# Substitutions in a minibinder against a Roseobacteraceae response regulatory domain

The target was a response regulatory domain-containing protein from Roseobacteraceae.

Target sequence: MKCLIVDTQADRLDDSMIGFLDAGLQVMGTSSLQVAQAYVRRSEIDVLVFDQSLRSSPQIQLVRAAEVRNTGLITLVISSDVAREADILTQAYPSVHCILGEDVDPRLVAKLALASLAEKTETAHSKRTLTQRQVHPMSAPVFHSARAEVRAA

Starting binder: PTAMVRKVQRQMPEHFRRYLEENGKADPEHFRLSPAQLKVIDDNPDVEVNLFFDPKRLKLVILVPSQ

A model of the two together, with the target as the first chain:
Amino acid sequence: MKCLIVDTQADRLDDSMIGFLDAGLQVMGTSSLQVAQAYVRRSEIDVLVFDQSLRSSPQIQLVRAAEVRNTGLITLVISSDVAREADILTQAYPSVHCILGEDVDPRLVAKLALASLAEKTETAHSKRTLTQRQVHPMSAPVFHSARAEVRAA
Amino acid sequence: PTAMVRKVQRQMPEHFRRYLEENGKADPEHFRLSPAQLKVIDDNPDVEVNLFFDPKRLKLVILVPSQ
């Protein structure tokens, strides 16, 4: 499992590298879109984490290139306004699985990445949720369509 | 914490199901977090977590807003 982290905030990049290593993930980190693009050209990655402050055509091209090489790519986006950007990011990037605030602990980011990989790598037959496990109790959660909120604790 | 996780898992919205039916994609599995994802949320009870439904791709996106 190869992970690429692109983040312009040096301290967060360092903490994210540690968090991903502690989660048992093979990780490459950079603050440079050019370095990230070169990496994606020569490597298939399973996880991409990027800092939305890069918001540029080269960032879009990077994500698209990674998605083309791996249709199962899992992307996590760090955003300054998660609720406002959720719709835009999910439309732009089919691979987005998580969108997180800038102050979220990078170790939590790594754990969410690992959990999302586990879902992807589980075999189809052990995920026969298309059959028996789909019949869970069906009370609708308290979600608004595009901005469902569930407060932990 | 565990109660919140179970609540999220049980509360698959009927309006998401309606979206699936209207679009010919009535697979409720796309509207559940996996056990692994739920465990991470349960293990971090002080972290606010929201869910965003992507109807084009029939998947849930986990939102963790700024704390």

All structures and rankings here came from computational prediction, and none was measured.

## F16M

Binder F16, in the first helix, had no stable contact with the target. With methionine there, the variant ranked level with the template, the starting design, which was kept. The pose shifted, but M16 made no lasting contact either.

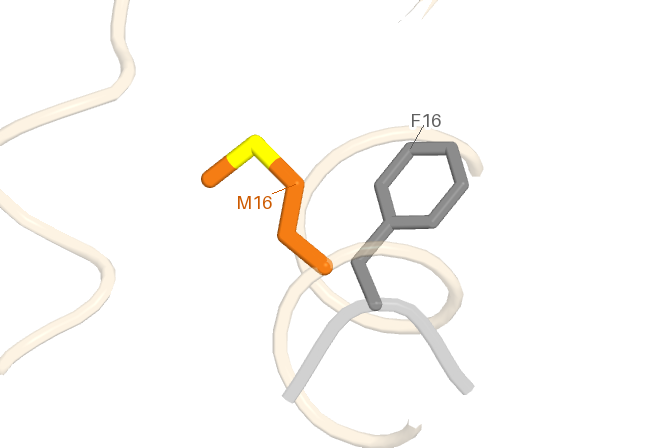
F16M, with the old binder overlaid on the new pose and no target residue near enough to draw; close-ups show old side chains gray, new ones orange and target residues blue. Dashes in these pictures mark polar contacts in a single prediction; a bond that most other predictions lack is treated as absent in the text.

## Q11M + K59M + L63N

Binder Q11 grazed target P141 to F143. In the binder's second strand, K59 hydrogen-bonded to the backbone of target P94 and V96, while L63 lay against V82, A86 and I99.

This combination ranked lower and was dropped. M11 had no lasting contact, M59 rested on target H97, and N63 kept only V82. Losing lysine's hydrogen bonds and putting a polar amide in a hydrophobic patch could each have contributed.

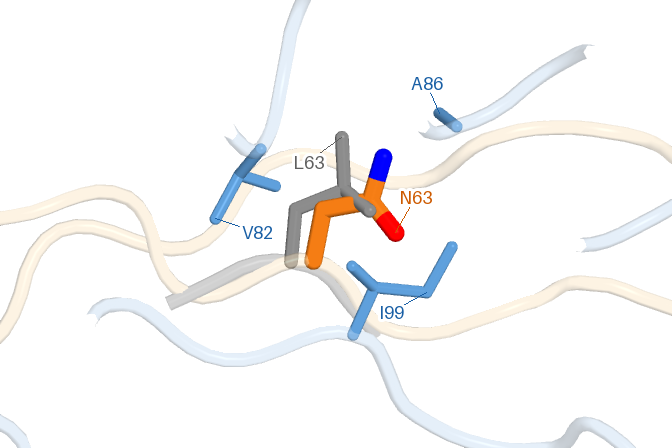
L63N beside target V82, A86 and I99.

## R32E + F52A

Binder loop residue R32 had no stable contact, whereas F52, in the first strand, covered target A86, D87 and T90.

The ranking held steady, and the template stayed. Neither E32 nor A52 engaged the target, suggesting that the aromatic ring was dispensable despite its contacts.

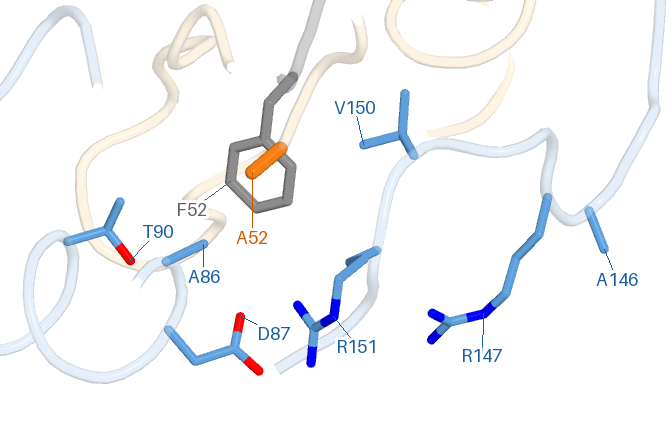
F52A with target A86, D87, T90 and nearby C-terminal residues.

## A36V + F52I

Binder A36, in the second helix, touched target A115, and F52 sat against A86, D87 and T90.

The variant ranked alongside the template and did not replace it. V36 still met A115, I52 reached only A86, and binder Q37 lost its hydrogen bond to target S116. Position 52 again appeared tolerant.

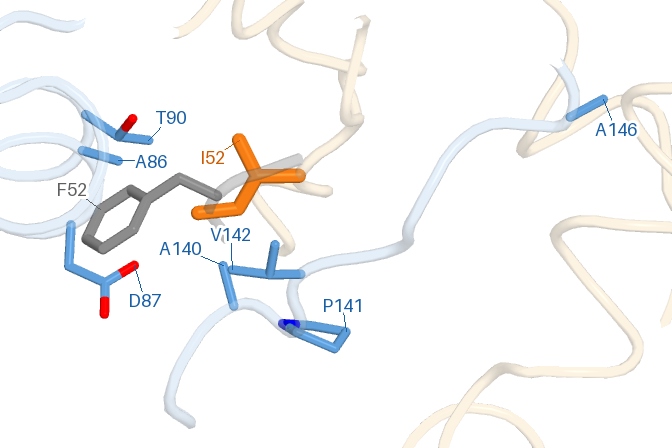
F52I near target A86, D87, T90 and A140 to V142.

## R57N

Binder loop residue R57 hydrogen-bonded to the backbone of target T90 and Q91 and leaned on P94.

Asparagine left the ranking essentially unchanged and was not adopted. The shorter side chain kept only P94, while binder Y19 and F52 picked up target H136 and V142. Either arginine's bonds mattered little or the new contacts compensated.

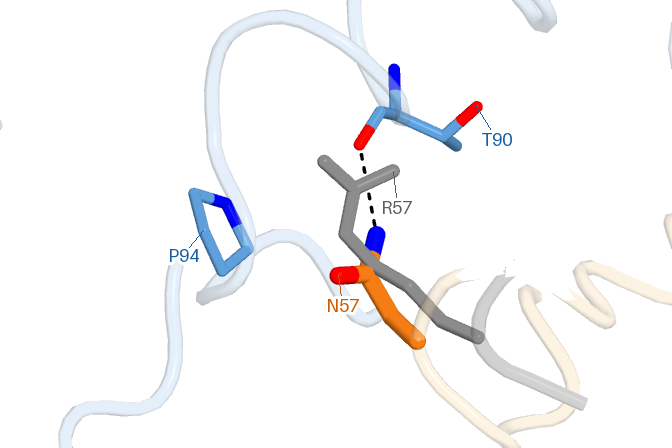
R57N near target T90 and P94, with the old binder overlaid on the new pose.

## R32S + V61Y + S66Y

Binder R32 had no lasting contact, second-strand V61 nestled against target H97, C98 and I99, and loop residue S66 brushed G101 to D103.

The variant ranked lower and was set aside. It adopted a different pose, with Y61 against target T90, V96 and H97, Y66 against D103, and S32 still free. Tyrosine may have been too bulky at position 61, although that substitution was never isolated.

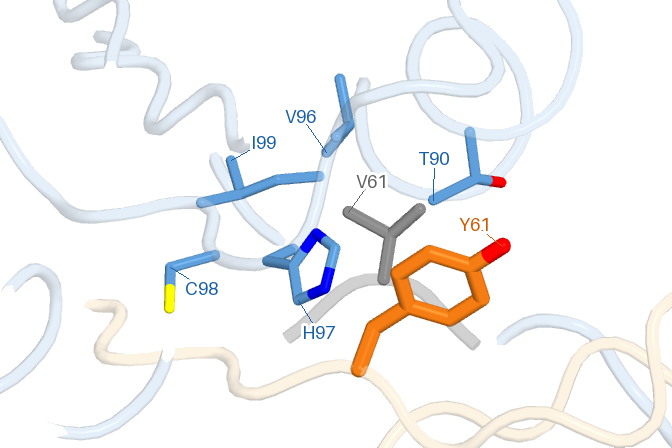
V61Y among target T90 and V96 to I99.

## V64I

Binder V64 paired its backbone with target I99 and G101, and its side chain touched L100 and V104.

Isoleucine ranked about equally, so valine remained. I64 preserved all these interactions, suggesting that the site had room for a slightly larger branched side chain but gained little from it.

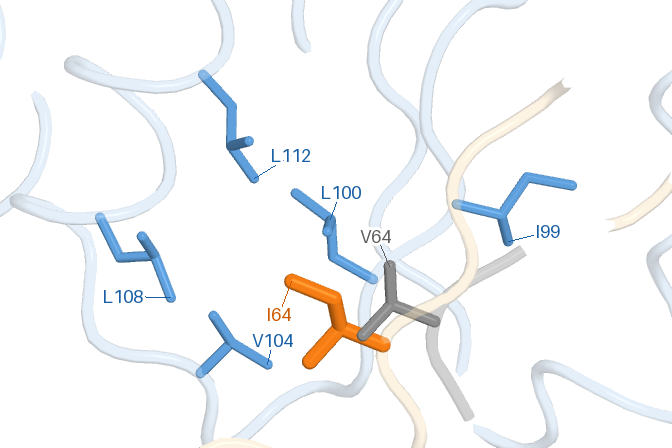
V64I beside target I99, L100, V104, L108 and L112.

## R17W + K59V + V64W

Binder R17 skimmed target M138, K59 bonded to the P94 and V96 backbone, and V64 contacted L100 and V104 while pairing with I99 and G101.

This variant ranked far lower and was discarded. W17 had no stable contact, and V59 only grazed target H97. W64 kept its backbone bonds but reached L108 and L112 instead of V104, while binder V47 lost target L108. Tryptophan may have crowded that site, though the loss of K59's bonds was another possible cause.

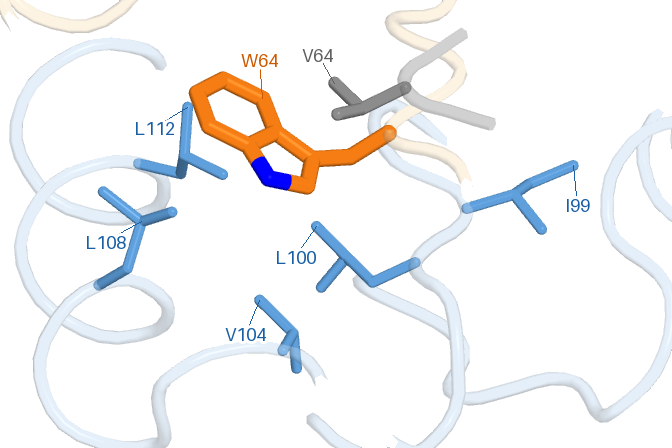
V64W beside target I99, L100, V104, L108 and L112.

## M12Y

Binder M12, in the first helix, lightly touched target M138 to P141.

No real change in rank followed, and the template was retained. Y12 lay along target V150 to A152 and hydrogen-bonded to the backbone of V150 and R151. This terminal segment may have been too mobile to provide a useful anchor.

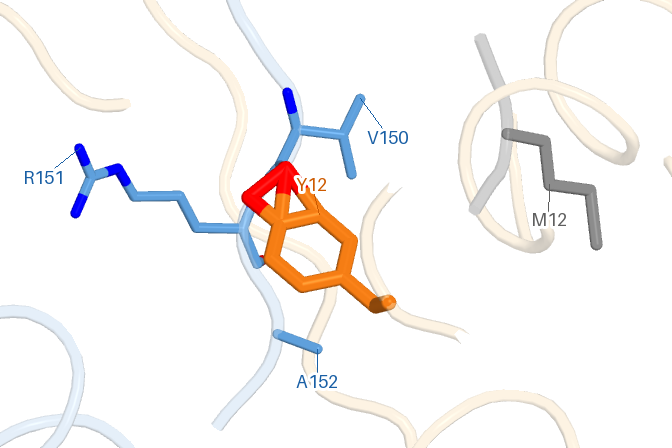
M12Y near target V150, R151 and A152, with the old binder overlaid on the new pose.

## Q37K + V40I

In the binder's second helix, Q37 touched target A115 and hydrogen-bonded to S116, while V40 rested against K111 and L112.

The pair ranked higher and became the template. K37 lay against target S116 and E119, forming a salt bridge with E119, and I40 kept valine's partners. Binder K7 also gained contacts with target A148 to V150. Charge pairing and fuller hydrophobic packing were both plausible explanations, which this variant could not separate.

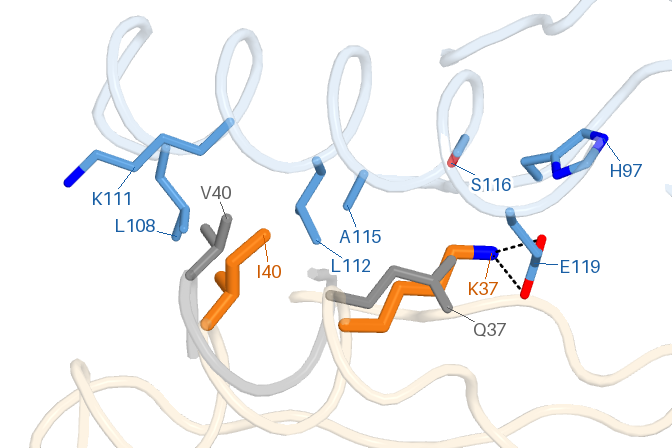
Q37K + V40I facing target K111, L112, A115, S116, E119 and their neighbors.

## P45Q + I62M

Binder loop residue P45 made a backbone hydrogen bond to target R147, and second-strand I62 paired its backbone with H97 and I99.

The variant ranked far lower and was not kept. No reliable pose emerged, so new contacts could not be assigned. Proline restrains loops and β-branched isoleucine favors strands, so either replacement might have loosened the binding geometry.

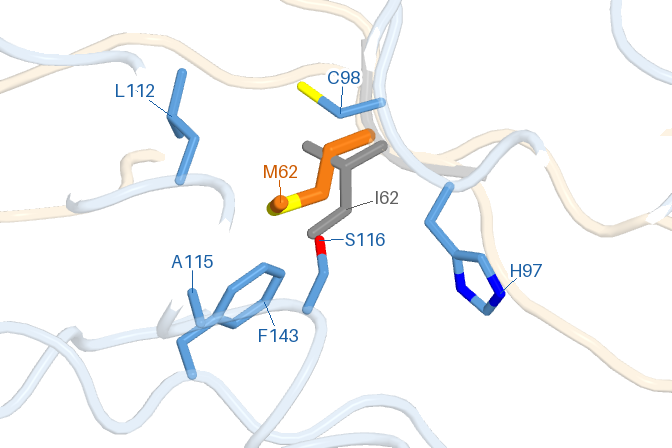
I62M with target H97, C98, L112, A115, S116 and F143.

## F16M with K37 and I40

Binder F16 still had no stable target contact when methionine was tried again. This time the variant ranked lower, leaving the template in place.

M16 made no lasting contact, but the pose shifted and binder K7 lost target A148 to V150. An indirect effect seemed likely, since the earlier template, which tolerated F16M, lacked those contacts.

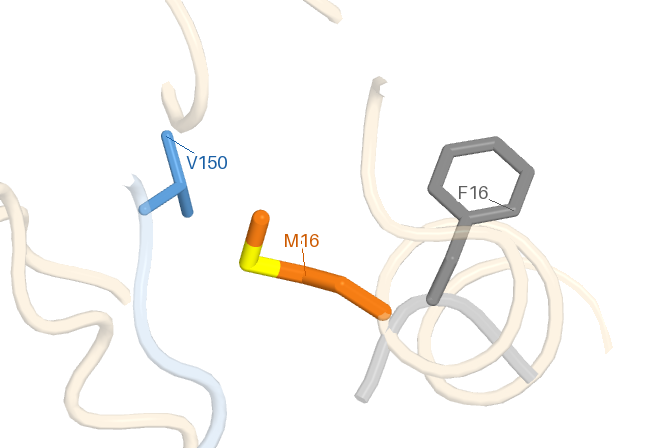
F16M near target V150, with the old binder overlaid on the new pose.

## A26V

Binder A26 sat in a loop without stable target contact. Valine ranked higher and was carried forward.

V26 did not engage the target either, and binder K7 lost its contact with target E149. The contacts did not explain the improvement.

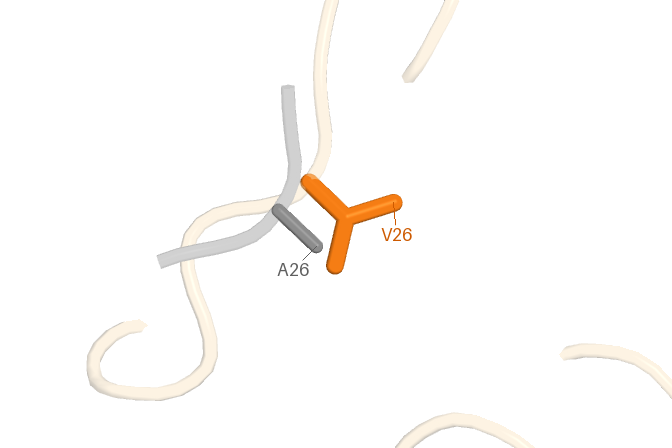
A26V, with no target residue near enough to draw.

## E29I + P35Q

Binder loop residue E29 had no lasting contact, and P35, at the start of the second helix, grazed target E122.

The variant ranked far lower and was abandoned. Neither new residue engaged the target, and the shifted pose lost binder R32's salt bridge to target E122 and binder V61's contact with target H97. Removing a helix-starting proline or a surface charge may have disturbed the binder's shape.

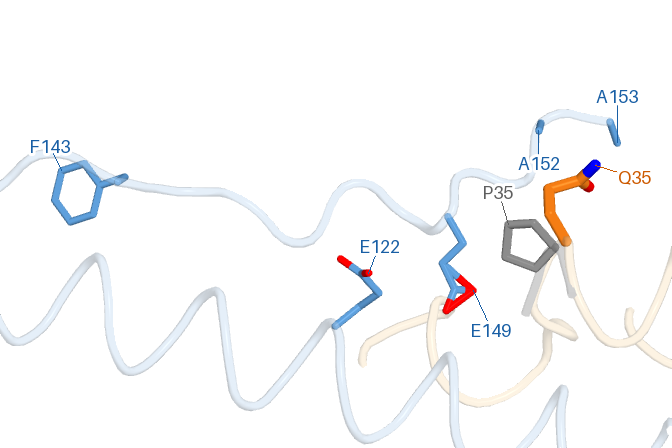
P35Q near target E122, F143, E149, A152 and A153.

## T2S + P13E + R57N

Binder T2 and P13 had no stable contacts. R57 bonded to the backbone of target T90 and Q91 and touched Q91 and P94.

Together these substitutions ranked higher, giving a new template. S2 and E13 stayed unengaged, and N57 kept P94. Binder K37 gained a hydrogen bond to target S116, binder K56 bonded to the target Q91 backbone, and binder D54 met target T90.

These rearrangements may have helped, but R57N alone had earlier been neutral, so no single substitution could be credited. Binder R32's salt bridge to target E122 disappeared here too, suggesting that it was dispensable.

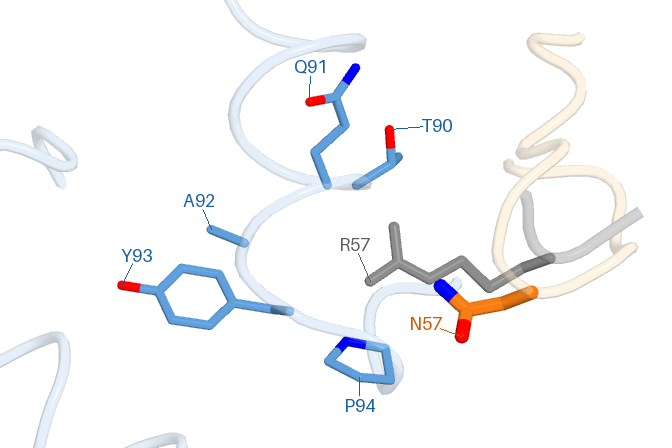
R57N beside target T90 to P94.

## L20F + F52Y

Binder L20, in the first helix, had no stable contact, while F52 covered target A86, D87 and T90.

The variant ranked on a par with the template, which was kept. F20 stayed unengaged, and Y52 retained phenylalanine's contacts while adding a hydrogen bond to D87. Binder K56 and V61 lost target Q91 and V96, respectively, perhaps offsetting any benefit.

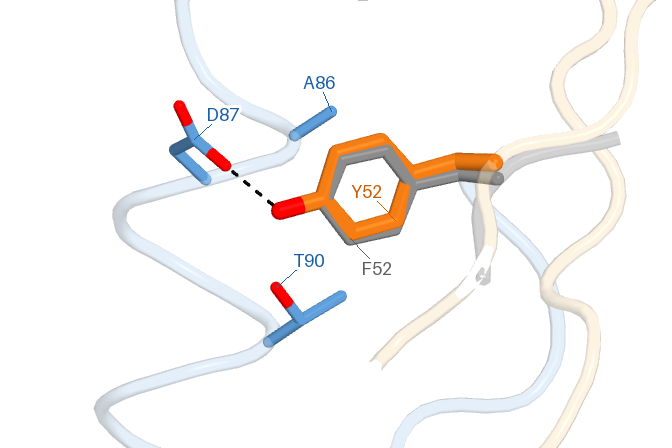
F52Y against target A86, D87 and T90.

## The resulting design

The best design carried T2S + P13E + A26V + Q37K + V40I + R57N. It ranked far higher than the starting binder and had a confidently predicted interface.

Final binder: PSAMVRKVQRQMEEHFRRYLEENGKVDPEHFRLSPAKLKIIDDNPDVEVNLFFDPKNLKLVILVPSQ

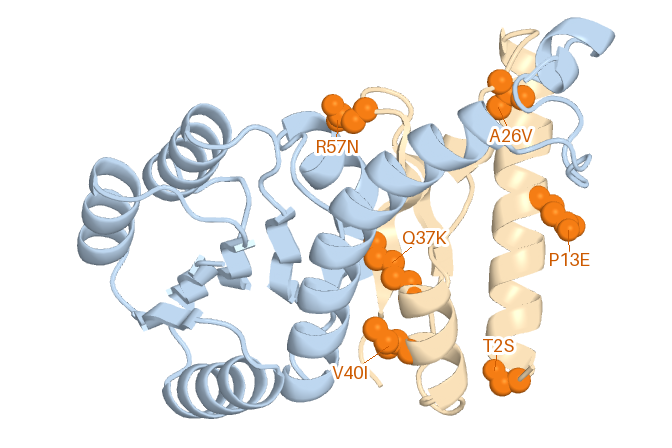
The final complex, with the target pale blue, the binder pale orange and side chains that differ from the start as orange spheres.

## What the predictions favored

The predictions favored a binder strand paired with the target's strand, through backbone bonds from binder I62 and V64 to target H97, I99 and G101. Modest hydrophobic side chains suited this region: binder V61 against target V96 to I99, L63 against V82, A86 and I99, and valine or isoleucine at 64 against L100 and V104. Binder K59 added hydrogen bonds to the target P94 and V96 backbone.

Against the target's helix, the favored arrangement placed a long, positive side chain at binder position 37 near target S116 and E119. Branched hydrophobic residues, binder I40 and V47, covered target K111, L112 and L108. Binder position 52 tolerated small, branched and aromatic residues, and position 57 accepted arginine or asparagine.

Lower-ranking variants argued against bulky aromatics at binder 61 or 64, a polar residue at 63, and replacing K59, I62, P35 or P45, although each warning came from combined substitutions. Residues without stable contacts also mattered, as A26V and F16M showed, and an added hydrogen bond did not by itself ensure better predicted binding.